Designing a nanobody against a biotin carboxyl carrier protein

How does a binder hold a surface where greasy side chains sit among charges and exposed backbone? Covering hydrocarbon pays, but burying a polar group without a partner costs. That was the problem posed by the biotin carboxyl carrier protein of acetyl-CoA carboxylase from Acetobacteraceae.

The target sequence: MKGPAPSGPIDMEQLTALMSCMQQLGVRLLDYTAPDGTHLVLRAPEPSQSGQLALSEGAAAAPLPAPDAAPSSQLLASMHGVFYIAPSPGEDPYVQPGDVVEEGQPIGVLEAMKTLTRLEADYRCRILSILVKDATPVEPGMPLFSVEKLDD

The starting nanobody: QVQLQESGGGLVQAGGSLRLSCAASGGTSGIIMMAWFRQAPGKAREFAAGILLIGETTDYEDSVKGRFTISRDNAKNTMYLQMNSLKPEDTAVYYCAAARDGRDGSIDDEEGYDYWGKGTQVTVSS

Predicted structure:
Amino acid sequence: MKGPAPSGPIDMEQLTALMSCMQQLGVRLLDYTAPDGTHLVLRAPEPSQSGQLALSEGAAAAPLPAPDAAPSSQLLASMHGVFYIAPSPGEDPYVQPGDVVEEGQPIGVLEAMKTLTRLEADYRCRILSILVKDATPVEPGMPLFSVEKLDD
Amino acid sequence: QVQLQESGGGLVQAGGSLRLSCAASGGTSGIIMMAWFRQAPGKAREFAAGILLIGETTDYEDSVKGRFTISRDNAKNTMYLQMNSLKPEDTAVYYCAAARDGRDGSIDDEEGYDYWGKGTQVTVSS
């Protein structure tokens, strides 16, 4: 294992090369933990391309500079069907991003086999985004909403 | 309070056609499905045709399938039942029904409907 110098003096040449590589790839923040527990954090200067960069996992530095601190969760489809965000055509959606919903509050409806089944929030939460379009076929386990679970 | 008003009933010869209308008024926001039920003399009221407003899925009782067509004009809050090739056994009082959002429900389940019209008589002579 070749993890040079996380503790003590880090080689300036290595640091410079790493910073250049980060800038070349558009990476703003490197957070590395060596197998021995040493922790190295490098933050590049904010580039003028501070907009959304298509980034891989682990470096999901959100396009917004002040991302949410609270954990996020997903509300999933419980059955097969067609998902609808509103009770009928032309009416307001059950929820919109930013809304706070209570446990048991309707958040959508599924249609299957000529039957409508209400989708209700499993717990109190804030809707962060709606992950599927209206009138979209869904399957059990498919994410429908990104939410922030709220404690009372 | 939702109010449903049926119209278009009457007397017609077998093989003829009628078009029933059901106009909904009085706070129709949140209506998720509508249907026609019918009650022949001496019989229980039964499902004839229905429509889910979202997605516009339709369902028909087997005895009317292919002869009856349900449709809805969302802008007018009016449901229609086109009845063709009418038979004497279609003679009944036809009721318009509507269900609010608030519980799960199937199109053909009478107990799932919260609002009912007073009915319109359809009589098919032989």

Every structure and binding outcome here came from computation, not experiment. Numbering runs sequentially along each chain, without an antibody scheme. At the start, the binder's CDR1 and CDR2 met the target around Y84 to E91 and E111 to L116, while CDR3 followed the target's backbone from K114 to R118. Each candidate was made by mutating the incumbent, the best binder so far, and was compared with it.

1. Swapped into the starting design, G55L and D101I severely impaired predicted binding. In CDR2, G55 had only grazed the target's Y84 and E111. In CDR3, D101 had rested against the target's P87 and Y94, hydrogen bonding to the tyrosine. The candidate could not be docked reliably, so lost glycine flexibility and a lost hydrogen bond both remained possible causes.

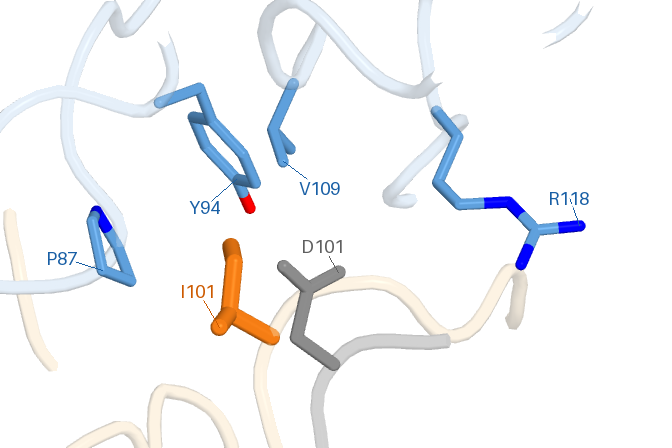
D101I beside target P87, Y94, V109 and R118, with the old side chain gray, the new one orange and target residues blue. Throughout, dashed lines are the polar contacts of just the one model drawn; the text counts only contacts that most of the models share.

2. If I54D and D104L were made, binding would probably be badly compromised. I54 in CDR2 had covered the target's Y84 and P87 to P89, while D104 in CDR3 had touched target T117 and hydrogen bonded to the R118 backbone. No trustworthy pose emerged. Putting charge against rings and removing a polar partner could each have been costly.

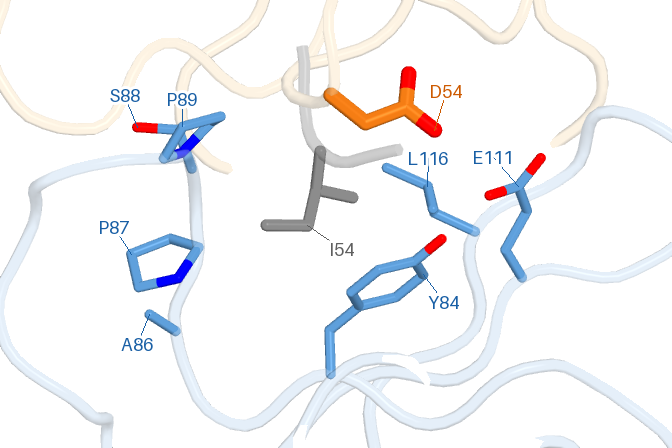
I54D, laid onto the earlier design's pose, near target Y84, P87, S88 and P89.

3. Relative to the incumbent, R103P made the predicted interaction weaker. This CDR3 arginine had scarcely reached the target's R118, and the variant's placement was uncertain, so contacts offered no explanation. Proline restricts the backbone, which may not have suited the loop as it then stood.

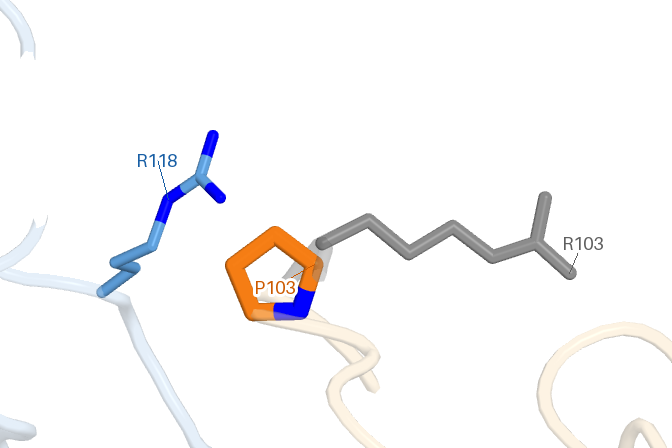
R103P beside target R118.

4. For the L52F and G105L candidate, we expected stronger binding than the incumbent's. In CDR2, phenylalanine kept leucine's contacts with target E111, K114 and L116 and added T115, plausibly by covering more hydrocarbon. In CDR3, L105 retained glycine's backbone hydrogen bond to target L116. The loop's contacts also shifted, with binder R103 replacing G102 as a hydrogen-bond partner of target R118. Neither mutation could be credited alone, and both were carried forward.

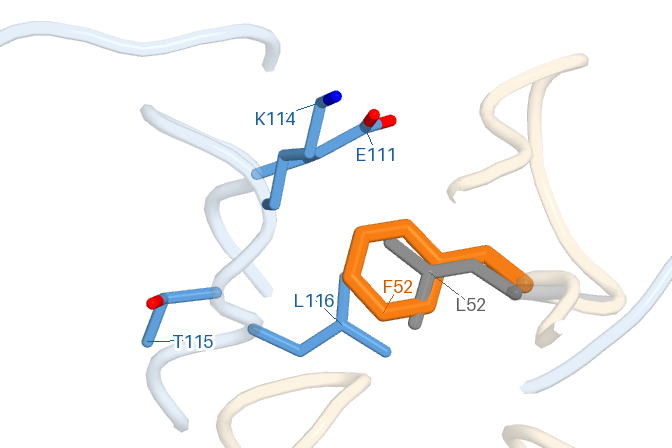
L52F among target E111, K114, T115 and L116.

5. Introducing T57I impaired predicted binding. The threonine in CDR2 had hydrogen bonded to the target's E111, whereas isoleucine merely leaned on E111 and K114. Covering a carboxylate while removing its partner was probably a poor trade, and T57 stayed.

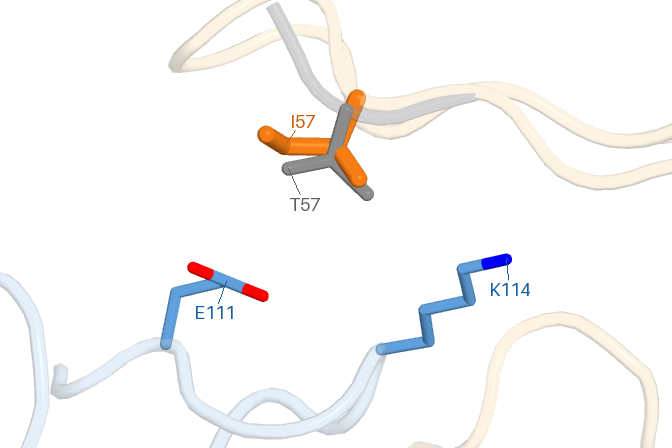
T57I beside target E111 and K114.

6. With G30S and F52M, binding would probably be compromised. In CDR1, G30 had hydrogen bonded through its backbone to target E91. Serine made no lasting contact, and the neighbouring binder S29 lost its bond to E91 too. Methionine reached the same target residues as F52. That pointed toward CDR1, although losing the rigid ring could also have mattered.

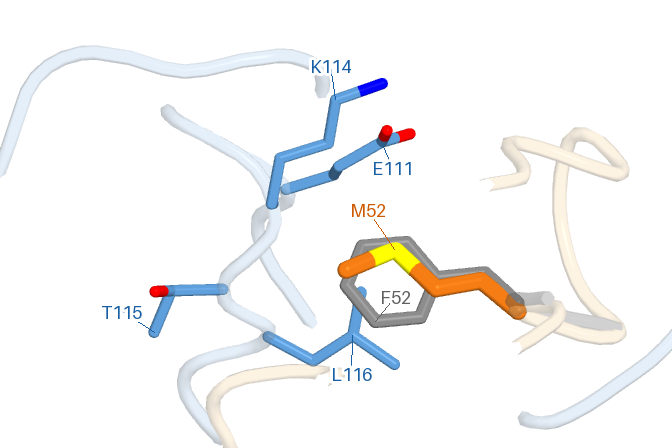
F52M among target E111, K114, T115 and L116.

7. R103E made the modelled interaction neither stronger nor weaker. Arginine had formed a salt bridge with target E120 while sitting close to the like charge of target R118. Glutamate gave up both and kept the backbone hydrogen bond to R118. Attraction and repulsion may have cancelled, or the backbone may have been what counted. The incumbent stood.

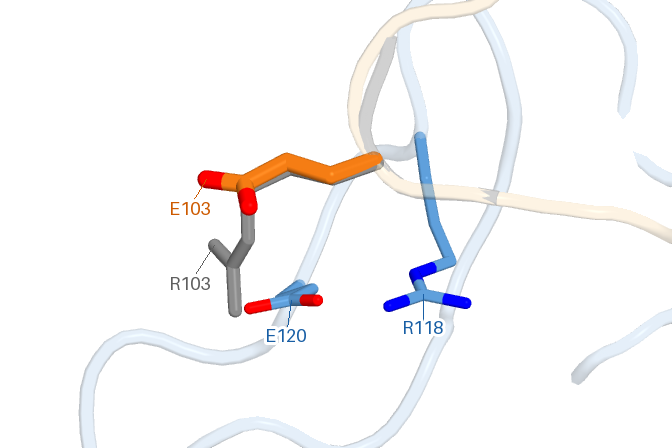
R103E near target R118 and E120.

8. For I54A, we expected stronger binding than the incumbent's. Isoleucine had lain against the target's Y84, P87 and S88. Alanine kept the Y84 contact and formed a backbone-to-backbone hydrogen bond with P87, so trimming the side chain apparently let the main chains approach. The gain came despite binder D101 leaving target Y94 and binder I32 leaving target V109. A54 joined the incumbent.

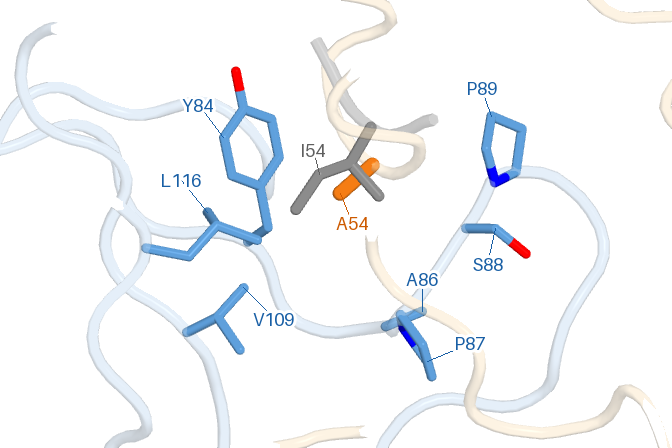
A54 replacing isoleucine near target Y84, P87, S88 and P89.

9. Swapped into the incumbent, I32A and L53Q sharply reduced predicted binding. I32 in CDR1 had bridged the target's P87 and L116, which alanine could hardly reach. Glutamine in CDR2 still met target S88, as leucine had. Lost hydrophobic contact at 32 was the likelier cause, though it was not isolated, and a new salt bridge from binder D108 to target K114 did not compensate.

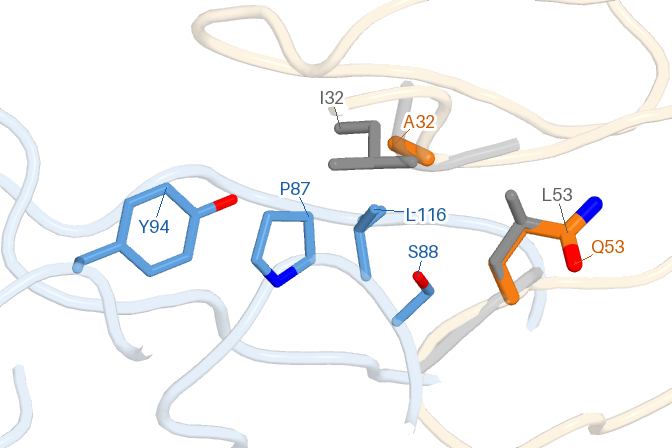
L53Q and I32A near target P87, S88, Y94 and L116.

10. If T28S and S106I were made, binding would probably be little changed. Before and after, position 28 in CDR1 only skimmed target E91, and position 106 in CDR3 only skimmed target K114 and T115. Some contacts shifted elsewhere, but added hydrocarbon at the rim seemed to find nothing to cover. Neither mutation was kept.

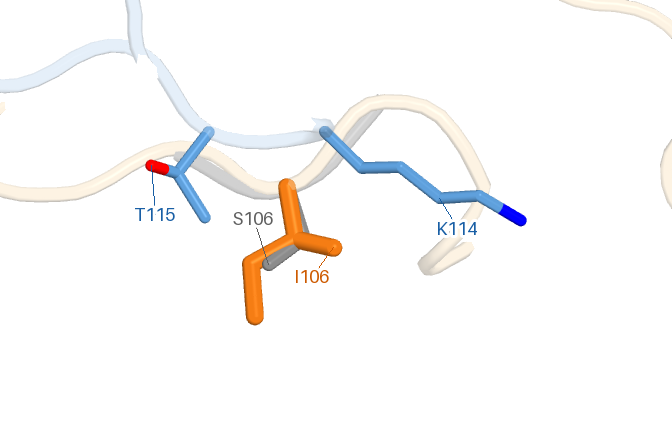
S106I beside target K114 and T115.

11. Relative to the incumbent, D59W made the predicted interaction stronger. The CDR2 aspartate had formed a salt bridge with target K114. Tryptophan lay against both M113 and K114 and hydrogen bonded to the M113 backbone, while binder D108 took up a salt bridge with the lysine. A lysine has a greasy stem as well as a charged tip, and this arrangement appeared to serve both. W59 was retained.

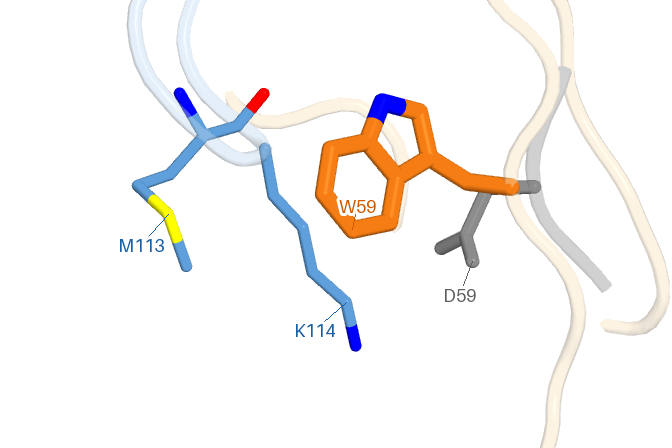
D59W beside target M113 and K114.

12. For the D101L and R103P candidate, we expected binding to surpass the incumbent's. Leucine traded aspartate's salt bridge with target R118 for contact with Y94, V109 and R118, a largely hydrophobic exchange. Proline kept the backbone hydrogen bond to R118 and also nestled against it. Proline alone had been unfavourable in candidate 3, so its effect may have depended on L101 or on the intervening mutations. Both were carried forward, with the credit undivided.

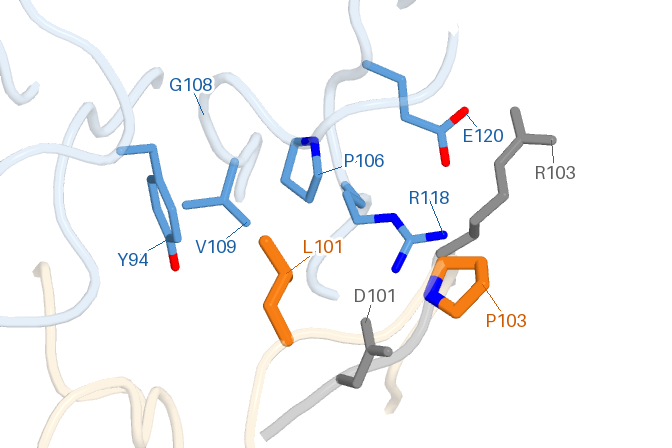
D101L and R103P near target Y94, V109, R118 and E120.

13. Together, S29R and S106A did not appreciably alter predicted binding. Arginine in CDR1 made fuller contact with target E91 than serine had, but formed no salt bridge. Alanine, like serine, stayed at the fringe of target K114 and T115. Both positions looked peripheral, and the incumbent remained.

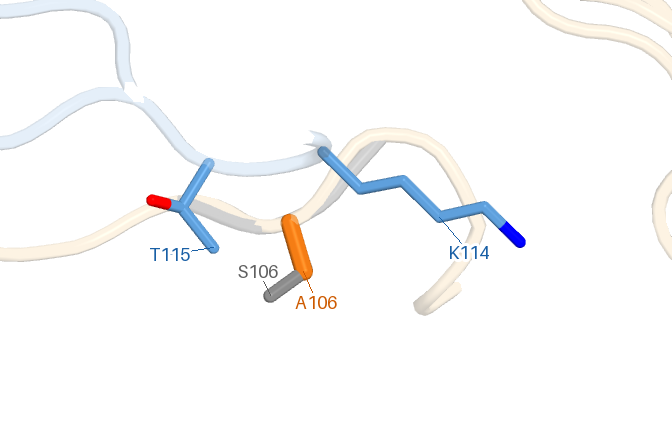
S106A beside target K114 and T115.

14. If A54L were made, binding would probably suffer. Leucine touched more of the target, reaching Y84, S88, P89 and V109, but the backbone hydrogen bond to P87 disappeared. Binder I32 also lost target P87, and binder L53 lost target S88. The extra bulk seemed to prop the surfaces apart.

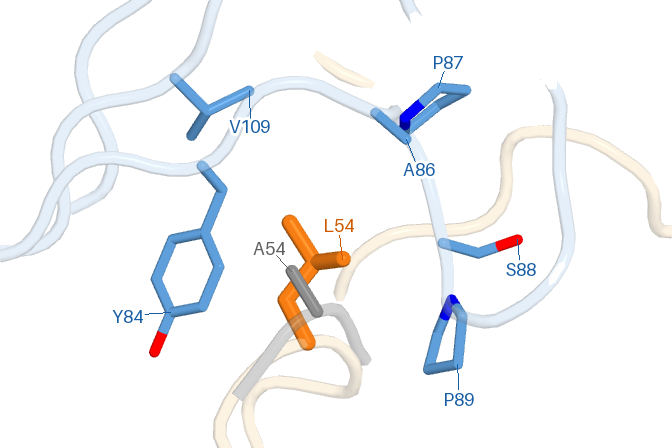
A54L among target Y84, P87, S88, P89 and V109.

15. Relative to the incumbent, F52S and L101F made the predicted interaction much weaker. Serine hydrogen bonded to target E111 and still touched L116, but gave up K114 and T115. Phenylalanine at 101 lost target Y94 and V109 and barely reached R118, from which binder P103's side chain also withdrew. One residue was probably too small and the other ill-shaped, though their shares could not be separated.

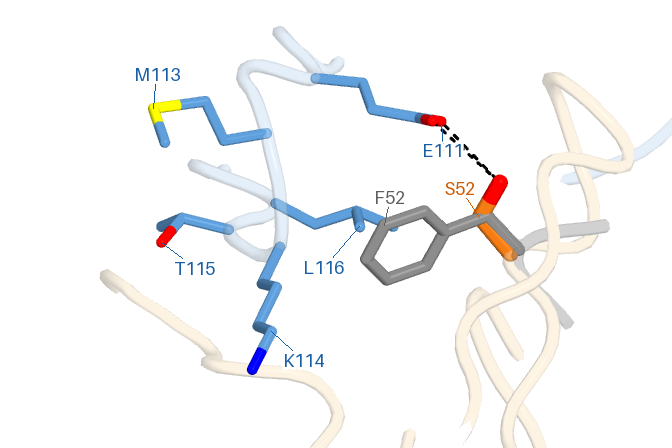
F52S near target E111, M113, K114, T115 and L116.

16. For W59D and L105G, both reversions, we expected weaker binding than the incumbent's. Aspartate restored its salt bridge to target K114 but abandoned M113, consistent with candidate 11. Glycine kept the backbone bond to target L116, yet binder L101, P103 and D104 lost contacts with target Y94, R118 and T117, respectively. Leucine may have steadied CDR3, but the simultaneous loss of tryptophan left that unproven.

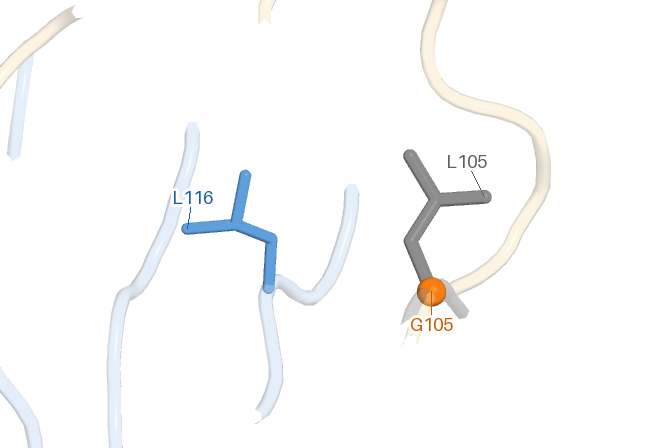
L105G beside target L116.

17. Swapped in alone, L105Y impaired predicted binding. The backbone hydrogen bond to target L116 survived, but binder P103 no longer lay against target R118. The contacts at 105 did not explain the decline; perhaps the larger ring disturbed the loop. L105 stayed.

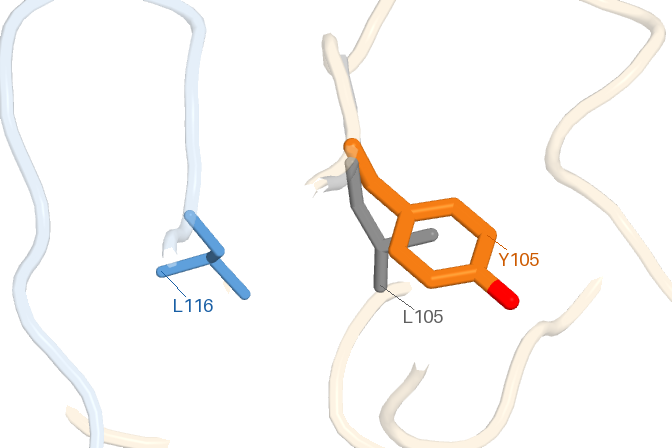
L105Y beside target L116.

18. If A54F were made, binding would probably be greatly compromised. Like leucine, phenylalanine reached target Y84, S88, P89 and V109 at the expense of the backbone bond to P87. Binder I32 slid from target P87 to S88, binder L53 moved from S88 to P89, and binder L101 lost target Y94. A bigger wedge had apparently caused a wider disruption.

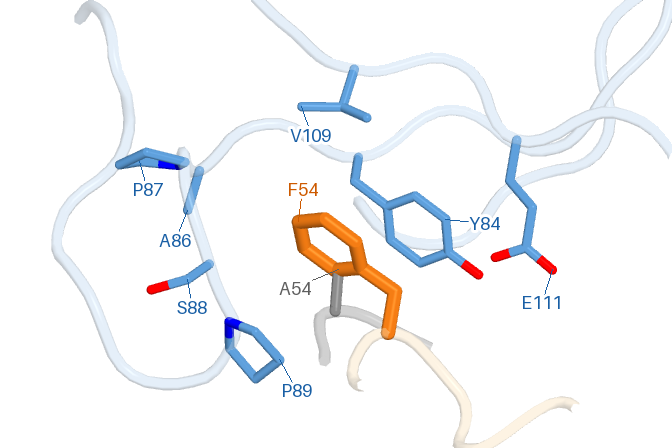
A54F among target Y84, P87, S88, P89, V109 and E111.

The best design overall was candidate 12, carrying L52F, I54A, D59W, D101L, R103P and G105L. Its interface was modelled with confidence, and its predicted binding was far better than the starting nanobody's.

Its sequence: QVQLQESGGGLVQAGGSLRLSCAASGGTSGIIMMAWFRQAPGKAREFAAGIFLAGETTWYEDSVKGRFTISRDNAKNTMYLQMNSLKPEDTAVYYCAAARLGPDLSIDDEEGYDYWGKGTQVTVSS

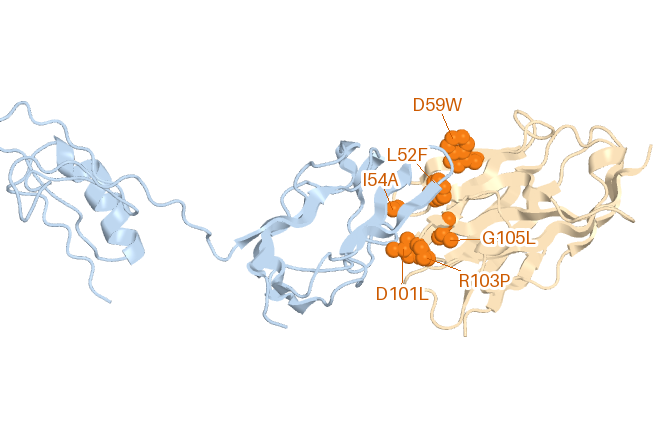
The final complex, with the target pale blue, the binder pale orange and side chains that differ from the start as orange spheres.

So what did this target want? The predictions favored backbone pairing supported by well-fitted hydrophobic side chains. Binder P103, L105 and I107 hydrogen bonded to the backbone of target R118, L116 and K114. A small residue at binder 54 allowed similar pairing with target P87, and tryptophan at 59 covered target M113 and K114. With less certainty, because they were tested in pairs, the predictions also favored isoleucine at 32 against target P87 and L116, phenylalanine at 52 over target E111 and K114 to L116, and leucine at 101 against target Y94 and V109.

The favored designs also kept partners for the target's charges: binder T57 for E111, the G30 backbone for E91, and D108 for K114. Binder positions 28, 29 and 106 seemed to offer little. The predictions argued against bulk at 54, tyrosine at 105, replacing the hydroxyl at 57 with hydrocarbon and, more tentatively, tiny side chains at 32 or 52. Added contact appeared to help only where the surrounding fit survived.